Mutating an antibody Fv against thioredoxin

The target is thioredoxin from Myxococcota: MSIADQLFASPGLTVVDFTAAWCGPCRQLAPVLHEIEQAYAGRARVVEVDTDEEPALAQAFRVTAMPTVVLLRDGREVGRFVGARPKKFVVGVVERALAGDVAIASP

The starting Fv, with heavy (HC) and light (LC) chains each numbered sequentially: VH: EVKLEESGGGLVQPGGSMKLSCVASGITFSDYAISWVRQSPEKGLEWVAEIGTKKSNYATHYAASVKGRFTISRDDSKSSVYLQMNNLRPEDTGIYYCTTIRGGIGAFKYWGQGTSLTVSS VL: DIVLTQSPASLAVSLGQRATISCRASESLRDFSLNLLNWFQQRPGQPPKLLIYAGLLLASGVPARFSGSGSGTDFSLNIHPMEEDDTAMYFCQQSRSDRHTFGGGTKLEIK

Structure prediction before any mutation:
């Protein structure tokens, strides 16, 4: 089963981190998303997608900059943000997505 | 192994009624929205009806051509979906498939083998 | 309802060559970033089989010679190289609307 199939079949909230090994800001975001994964265990999943390994998936989600974080609710995008962001911002986006709202990212 | 098995098709006169059943195994049935899709030589593949999961409060949707005549229902304890068809017309003739959707993408991943319905005088 | 128009209705392609099937939607199939268009193959006597979803993603077990492209209202399914097993009907399907619709189908066969 491909990572794409798993993302679209996953129930509930999935936080998808489109990233790359060469991406400096992605390294800044990774520990923030690790903290989110721990804090929201059972309520949300965090999945890392390497855009060099998954170019079709990045293309399908129209990822044009790294990092891009996409929020999926029951396999459907409900919002996204671009760039490394502090934990408080990411928590806010996750909480809005869990509440059923659209998570709109400021560029 | 995922398996969907339709039953209940046959011959019926115009204006008649028929109930189709579909039983699923090899999946967590309650996680899937279920659709009926029919196929005829004249019209090709045509989506007919869909019933959602508990999360959607079992929301139902119907194609315009069948709304008011067909009723979709499900029984998650039996891993089964049903299509009650009333006031049947010759245009309803075809092979009826049950099929599954999971997630927001709306792709029909698992299909049964189909059950044949013929509406003819 | 969203109308999906496939072209051509029938196509014959030599072994090893490229087959291209088009699907045009009466309105955009885009929801946020994703294009909610899927492609199916149906061999004689069989139910449809999912090939491509979200416009370009391969379903599990589908060979890489199948590819999808396009965005918004215009989509294509490509098969390269064409193989004998690819003789089938092909359908596009949209789920942008709660009332899903299918294209009229394209018959593909070996020339």

All complexes here are models, and the binding outcomes drawn from them are predictions rather than measurements.

1. Problem: HC Arg102 hydrogen-bonds to target Ala9, and LC Ser33 to target Phe61, Glu77 and Arg80, while LC Leu56 and Leu57 lie against the target helix bearing Ala60. What follows from HC R102K plus LC S33P+L56F+L57I? Solution: The variant is predicted to bind far worse, so the starting Fv remains the working design. No reliable pose emerges. Proline lacks serine's hydrogen-bond donors, a plausible cause that these mutations do not isolate.

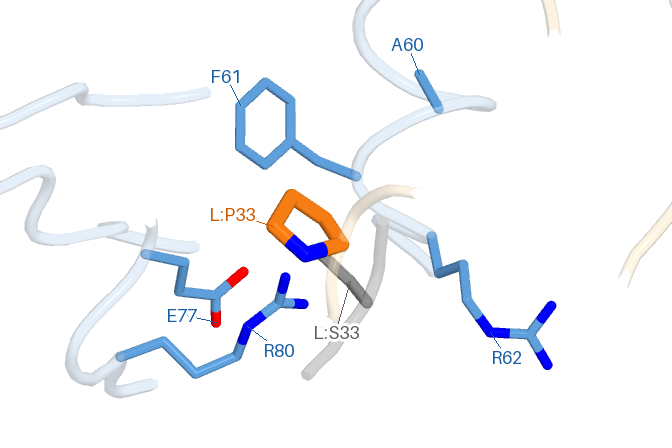
LC S33P overlaid on the earlier pose, with the old side chain gray, the new orange, and target residues including Phe61, Glu77 and Arg80 blue. Only one of the repeated predictions is pictured each time, with dashes for its possible hydrogen bonds; the text follows the consensus of the predictions, so the two can differ.

2. Problem: HC Ile105 rests on target Phe8. How does HC I105T fare with LC S33K+L56E, which put charges at the hydrogen-bonding serine and a helix-facing leucine? Solution: Predicted binding is far worse, and the variant is dropped. Its placement is uncertain, but lysine may be too long for the serine's site, and glutamate may suit the target's alanines poorly.

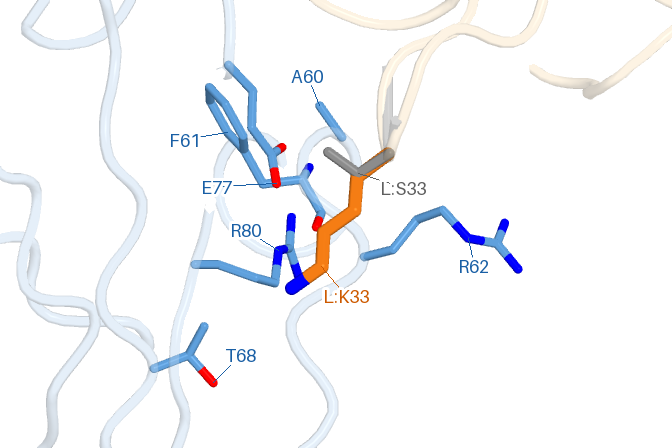
LC S33K overlaid on the earlier pose, beside target Arg62, Glu77 and Arg80.

3. Problem: HC Lys55 and LC Asp31 form salt bridges with target Asp74 and Arg76, respectively. LC Leu57 meets the target's hydrophobic patch around Phe8, and LC Leu58 has no stable partner. What about HC K55N plus LC D31Y+L57M+L58Y? Solution: This variant is predicted to bind far worse and is discarded. The model cannot place it reliably, perhaps because both charge pairs are removed.

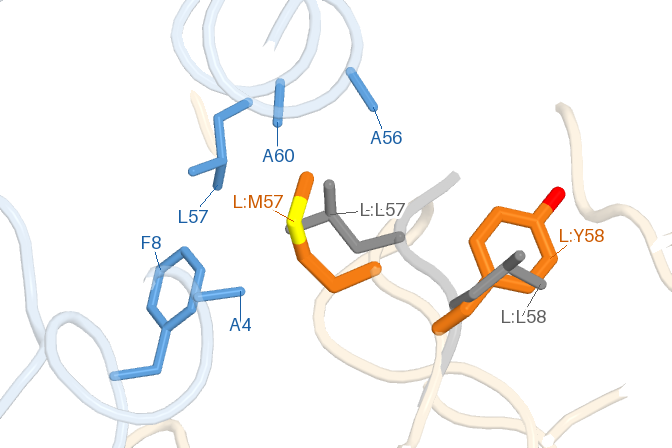
LC L57M+L58Y near target Phe8, Leu57 and Ala60.

4. Problem: HC Lys55 pairs with target Asp74, HC Arg102 and Gly104 bond to the target backbone at Ala9 and Asp74, and LC Asn35 makes no lasting contact. What does HC K55R+R102L+G104N plus LC N35D do? Solution: It is predicted to bind better and becomes the working design. HC Arg55 keeps the salt bridge, HC Leu102 meets target Phe8, and HC Asn104 lies against target Asp74 and Arg76. LC Asp35 gains a salt bridge to target Arg62. The added charge pair and hydrophobic contact probably outweigh the lost hydrogen bonds.

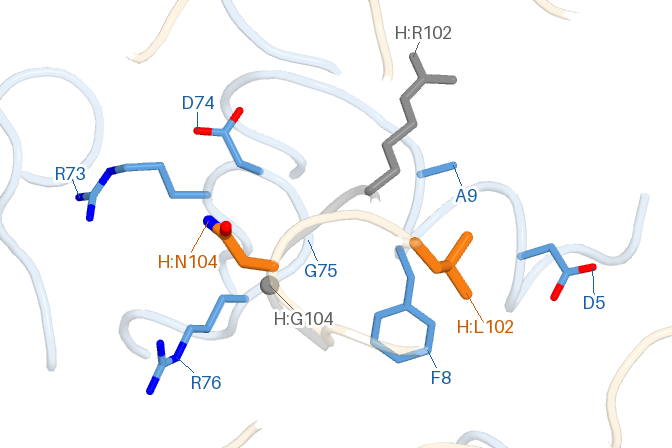
HC R102L+G104N near target Phe8, Ala9, Asp74 and Arg76.

5. Problem: HC Arg55 and LC Asp35 hold those salt bridges, LC Phe32 covers target Glu77 and Val78, and LC framework residue Tyr53 engages target Asp5 and Phe8. Where does HC R55N plus LC F32H+D35Q+Y53L lead? Solution: Binding is predicted to be worse, and the working design stands. Both bridges vanish, LC His32 retains only target Glu77, and LC Leu53 merely grazes target Asp5. The loss of charges and the tyrosine hydroxyl likely contributes.

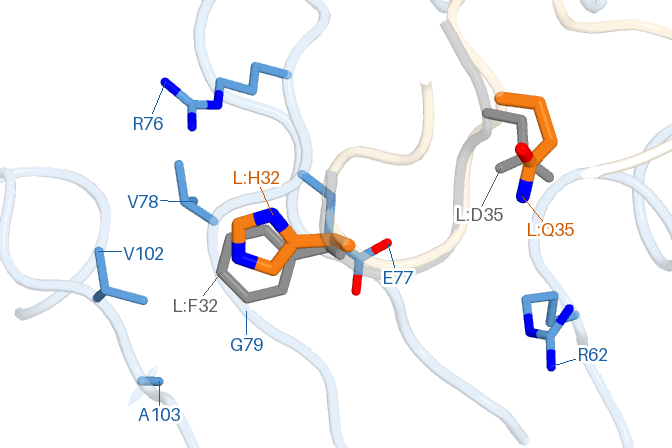
LC F32H+D35Q near target Arg62, Glu77 and Val78.

6. Problem: LC Arg30 sits beside the like-charged target Arg62, and LC Leu36 brushes target Arg76. What comes of LC R30S+S33R+L36N+L57P, which also replaces the bonding serine and the leucine on the hydrophobic patch? Solution: The variant is predicted to bind far worse and is set aside. The Fv shifts, LC Arg33 makes none of serine's hydrogen bonds, and LC Pro57 loses target Ala56 and Ala60. These losses seem to exceed any relief from repulsion.

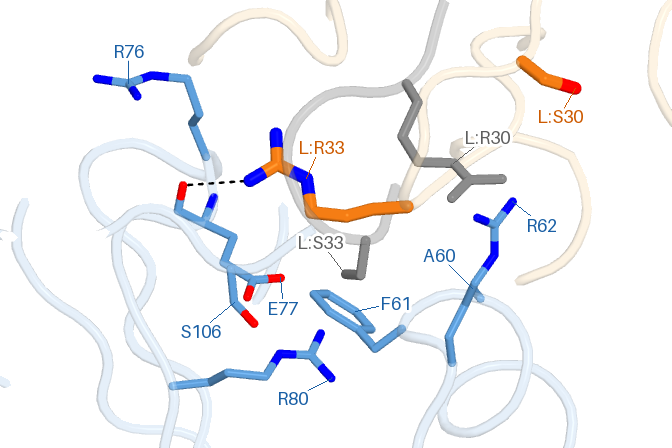
LC R30S+S33R near target Phe61, Arg62 and Glu77.

7. Problem: LC Leu34 nestles among target Phe8, Ala60 and Phe61, while LC Phe32, Tyr53 and Leu56 touch target Glu77, Asp5 and Ala60, respectively. How does LC F32L+L34F+Y53D+L56Y compare? Solution: Far worse binding is predicted, so nothing is kept. No dependable pose results. Larger rings may crowd the helix, and LC Asp53 may repel target Asp5.

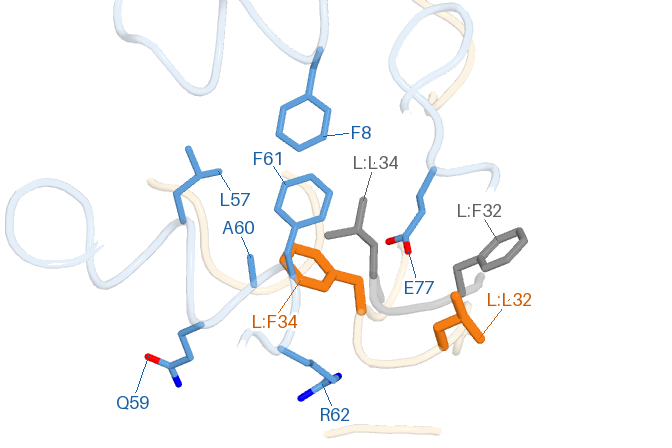
LC F32L+L34F overlaid on the earlier pose, beside target Phe8, Phe61 and Glu77.

8. Problem: In the third HC binding loop, Gly103 skims target Phe8, HC Asn104 contacts target Asp74 and Arg76, and HC Ile105 leans on target Phe8. What happens with HC G103R+N104G+I105T? Solution: The variant is predicted to bind better and is carried forward. HC Arg103 bonds to the target backbone at Phe8 and Ala9 and stretches along target Pro11 and Asp74. HC Thr105 keeps its predecessor's contact, while HC Gly104 makes little. Arginine's reach plausibly helps, though the mutations are not tested separately.

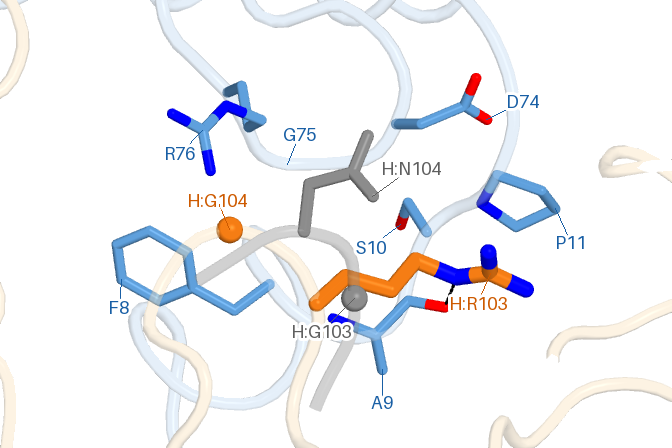
HC G103R+N104G near target Phe8, Ala9, Pro11 and Asp74.

9. Problem: HC Gly104 lies lightly against the target turn at Gly75. LC Arg30 and Phe32 contact target Arg62 and Glu77, respectively, and LC Ser60 hydrogen-bonds to target Asp5. What of HC G104L plus LC R30S+F32K+S60D? Solution: It is predicted to bind far worse and is dropped. HC Leu104 gains contact with target Phe8 and Leu72, but LC Leu34 loses that phenylalanine. LC Asp60 sits near target Asp5, which loses a hydrogen bond from LC Tyr53. Crowding and repulsion are both plausible.

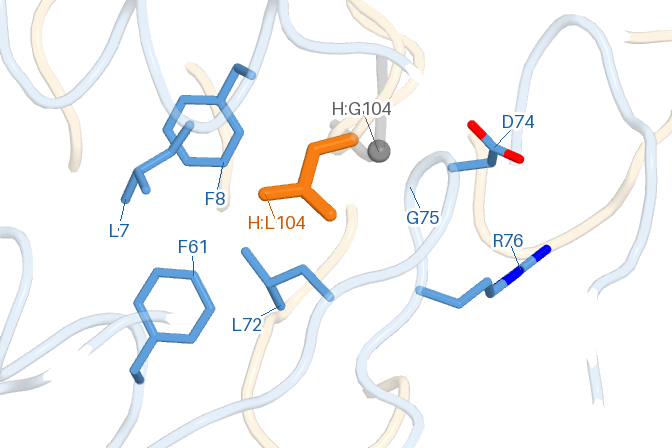
HC G104L near target Phe8, Leu72, Gly75 and Arg76.

10. Problem: HC Arg55 pairs with target Asp74, HC Lys109 grazes target Asp5, LC Arg30 still faces target Arg62, and LC Ala59 has no regular partner. What does HC R55K+K109F plus LC R30Q+A59K bring? Solution: Better binding is predicted, making this the working design. LC Gln30 hydrogen-bonds to target Arg62, HC Phe109 rests on target Asp5, and LC Lys59 just reaches the same aspartate. HC Lys55 preserves the salt bridge. Trading repulsion for a hydrogen bond may contribute, as may the added packing.

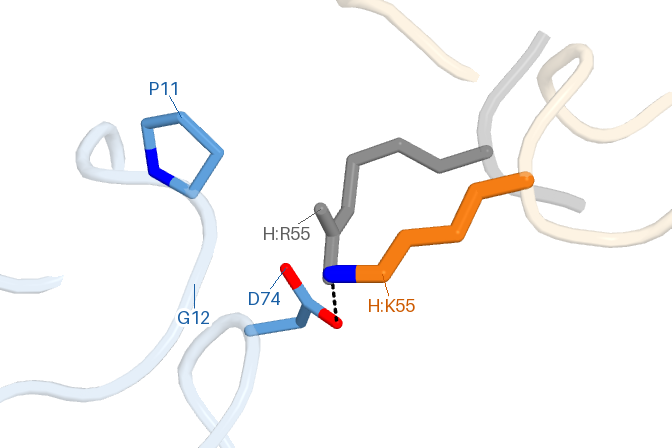
HC R55K near target Pro11, Gly12 and Asp74.

11. Problem: LC Gln30 now bonds to target Arg62, LC Leu34 occupies the hydrophobic patch, and HC Gly104 and LC Leu58 make only glancing contacts. How does HC G104I plus LC Q30T+L34T+L58S fare? Solution: The variant is predicted to bind far worse and is discarded. Its pose is unresolved. Threonine may fill the patch poorly, and isoleucine may not fit where glycine does.

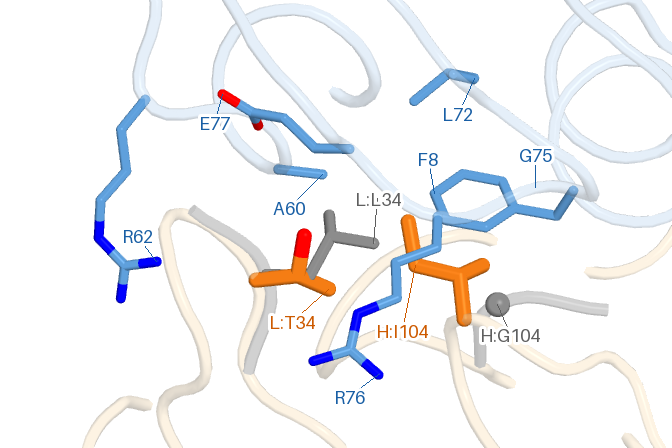
HC G104I and LC L34T near target Phe8, Ala60 and Arg76.

12. Problem: HC Arg103 follows the target from Ala9 to Pro11, LC Ser33 bonds to target Glu77 and Arg80, LC Tyr53 bonds to target Ala4 and Asp5, and LC Leu56 spans target Ala56, Gln59 and Ala60. What follows from HC R103M plus LC S33H+Y53V+L56Y? Solution: Predicted binding is far worse, and the working design stays. LC His33 preserves serine's bonds, but HC Met103 leaves that stretch, LC Val53 keeps only target Phe8, and LC Tyr56 only target Ala60. Those losses are the likelier explanation.

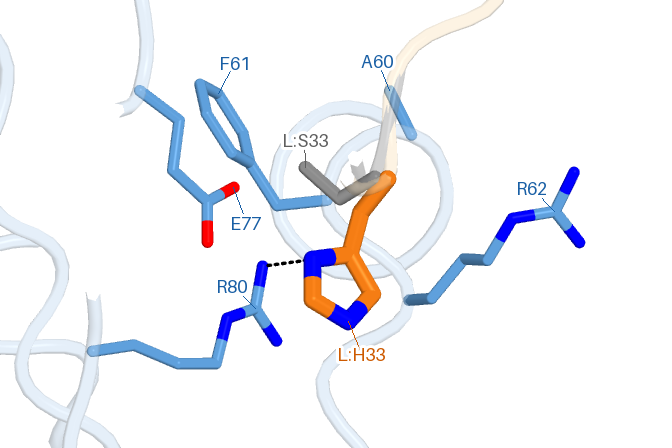
LC S33H near target Arg62, Glu77 and Arg80.

13. Problem: LC Asp31 pairs with target Arg76, LC Ser33 holds its polar network, and LC Leu57 touches target Phe8, Ala56, Leu57 and Ala60. What does LC D31I+S33L+L57I do? Solution: It is predicted to bind worse and is not kept. The salt bridge and serine's hydrogen bonds disappear, and LC Ile57 misses target Phe8 and Ala56. Hydrocarbon side chains probably serve the charged target residues poorly.

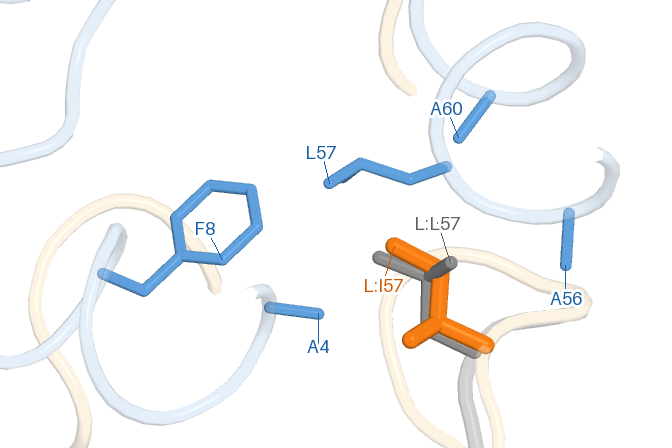
LC L57I near target Phe8, Ala56, Leu57 and Ala60.

14. Problem: HC Arg103 bonds to target Ala9, LC Phe32 covers target Glu77, LC Asp35 pairs with target Arg62, and LC Lys59 brushes target Asp5. What about HC R103F plus LC F32G+D35N+K59A? Solution: Worse binding is predicted, leaving the working design unchanged. HC Phe103 covers much the same surface as arginine, so the missing LC ring and salt bridge seem more likely causes.

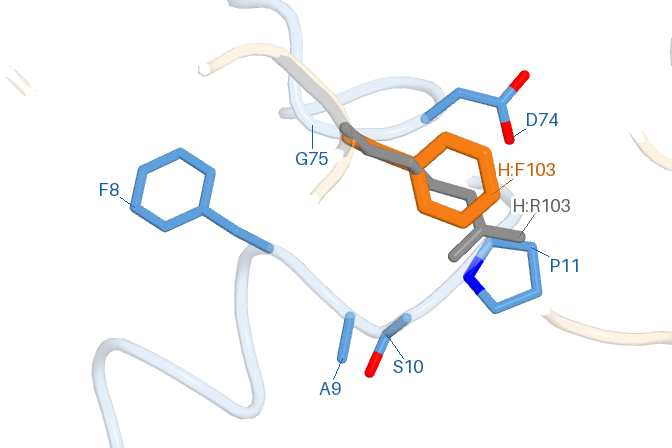
HC R103F near target Phe8, Ala9, Pro11 and Asp74.

15. Problem: HC Phe109 and LC Tyr53 both meet target Asp5, while LC Phe32 and Asp35 engage target Glu77 and Arg62, respectively. Where does HC F109V plus LC F32Y+D35E+Y53P lead? Solution: The variant is predicted to bind far worse and is set aside. No trustworthy pose is found. Proline removes tyrosine's ring and hydroxyl and may distort the framework.

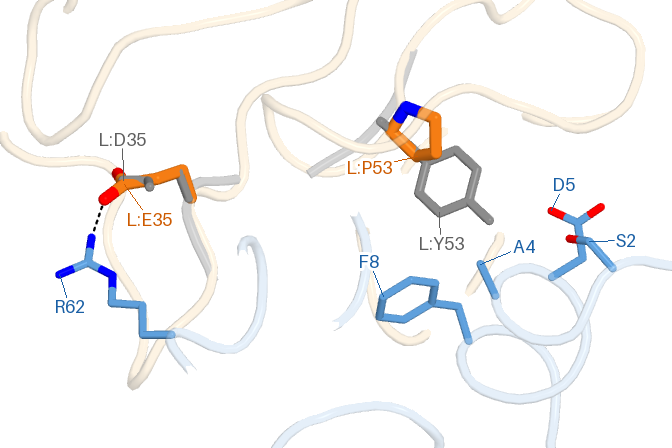
LC D35E+Y53P near target Asp5, Phe8 and Arg62.

16. Problem: HC Phe109 rests on target Asp5, which LC Lys59 grazes and LC Ser60 bonds through its backbone. LC Ser33 bonds to target Arg62, Glu77 and Arg80. How does HC F109H plus LC S33N+K59I+S60R compare? Solution: It is predicted to bind far worse and is dropped. HC His109 loses steady contact, and LC Asn33 no longer hydrogen-bonds to target Arg80. Most contacts survive, so they do not fully explain so large a change.

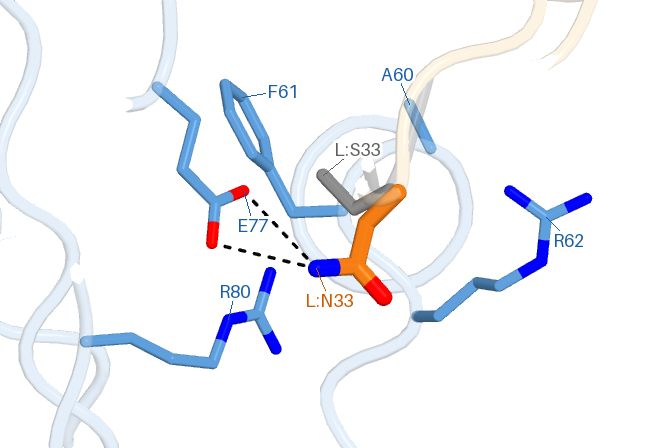
LC S33N near target Arg62, Glu77 and Arg80.

The best design is variant 10, which is predicted to bind far better than the start and has a confidently modeled interface. It carries HC R102L+G103R+I105T+K109F plus LC R30Q+N35D+A59K: VH: EVKLEESGGGLVQPGGSMKLSCVASGITFSDYAISWVRQSPEKGLEWVAEIGTKKSNYATHYAASVKGRFTISRDDSKSSVYLQMNNLRPEDTGIYYCTTILRGTGAFFYWGQGTSLTVSS VL: DIVLTQSPASLAVSLGQRATISCRASESLQDFSLDLLNWFQQRPGQPPKLLIYAGLLLKSGVPARFSGSGSGTDFSLNIHPMEEDDTAMYFCQQSRSDRHTFGGGTKLEIK

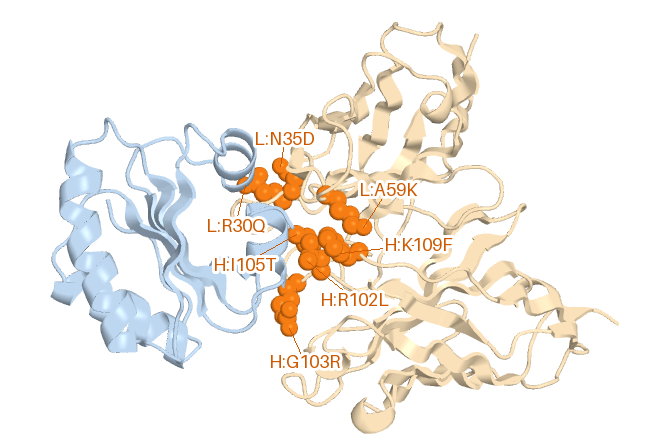
The final complex, with the target pale blue, the binder pale orange, and side chains that differ from the start as orange spheres.

The predictions favor a binder that surrounds target Phe8 and the neighboring helix with moderately sized, mostly hydrophobic side chains: LC Leu34, Leu56 and Leu57, and HC Leu102 and Thr105. Aromatic LC Tyr53 and HC Phe109 cover target Asp5, with tyrosine adding hydrogen bonds, and LC Phe32 covers target Glu77. The long HC Arg103 follows the target loop around Pro11.

Around that core, they favor complementary charges: lysine or arginine at HC 55 for target Asp74, LC Asp31 for target Arg76, and LC Asp35 for target Arg62. Neutral LC Gln30 also suits target Arg62, and small, polar LC Ser33 suits target Glu77 and Arg80.

They disfavor removing those salt bridges, replacing LC Ser33 or Tyr53, placing acids beside target Asp5, and putting bulky hydrophobic residues at HC 104. Because every variant combines mutations, each single-position preference remains an inference.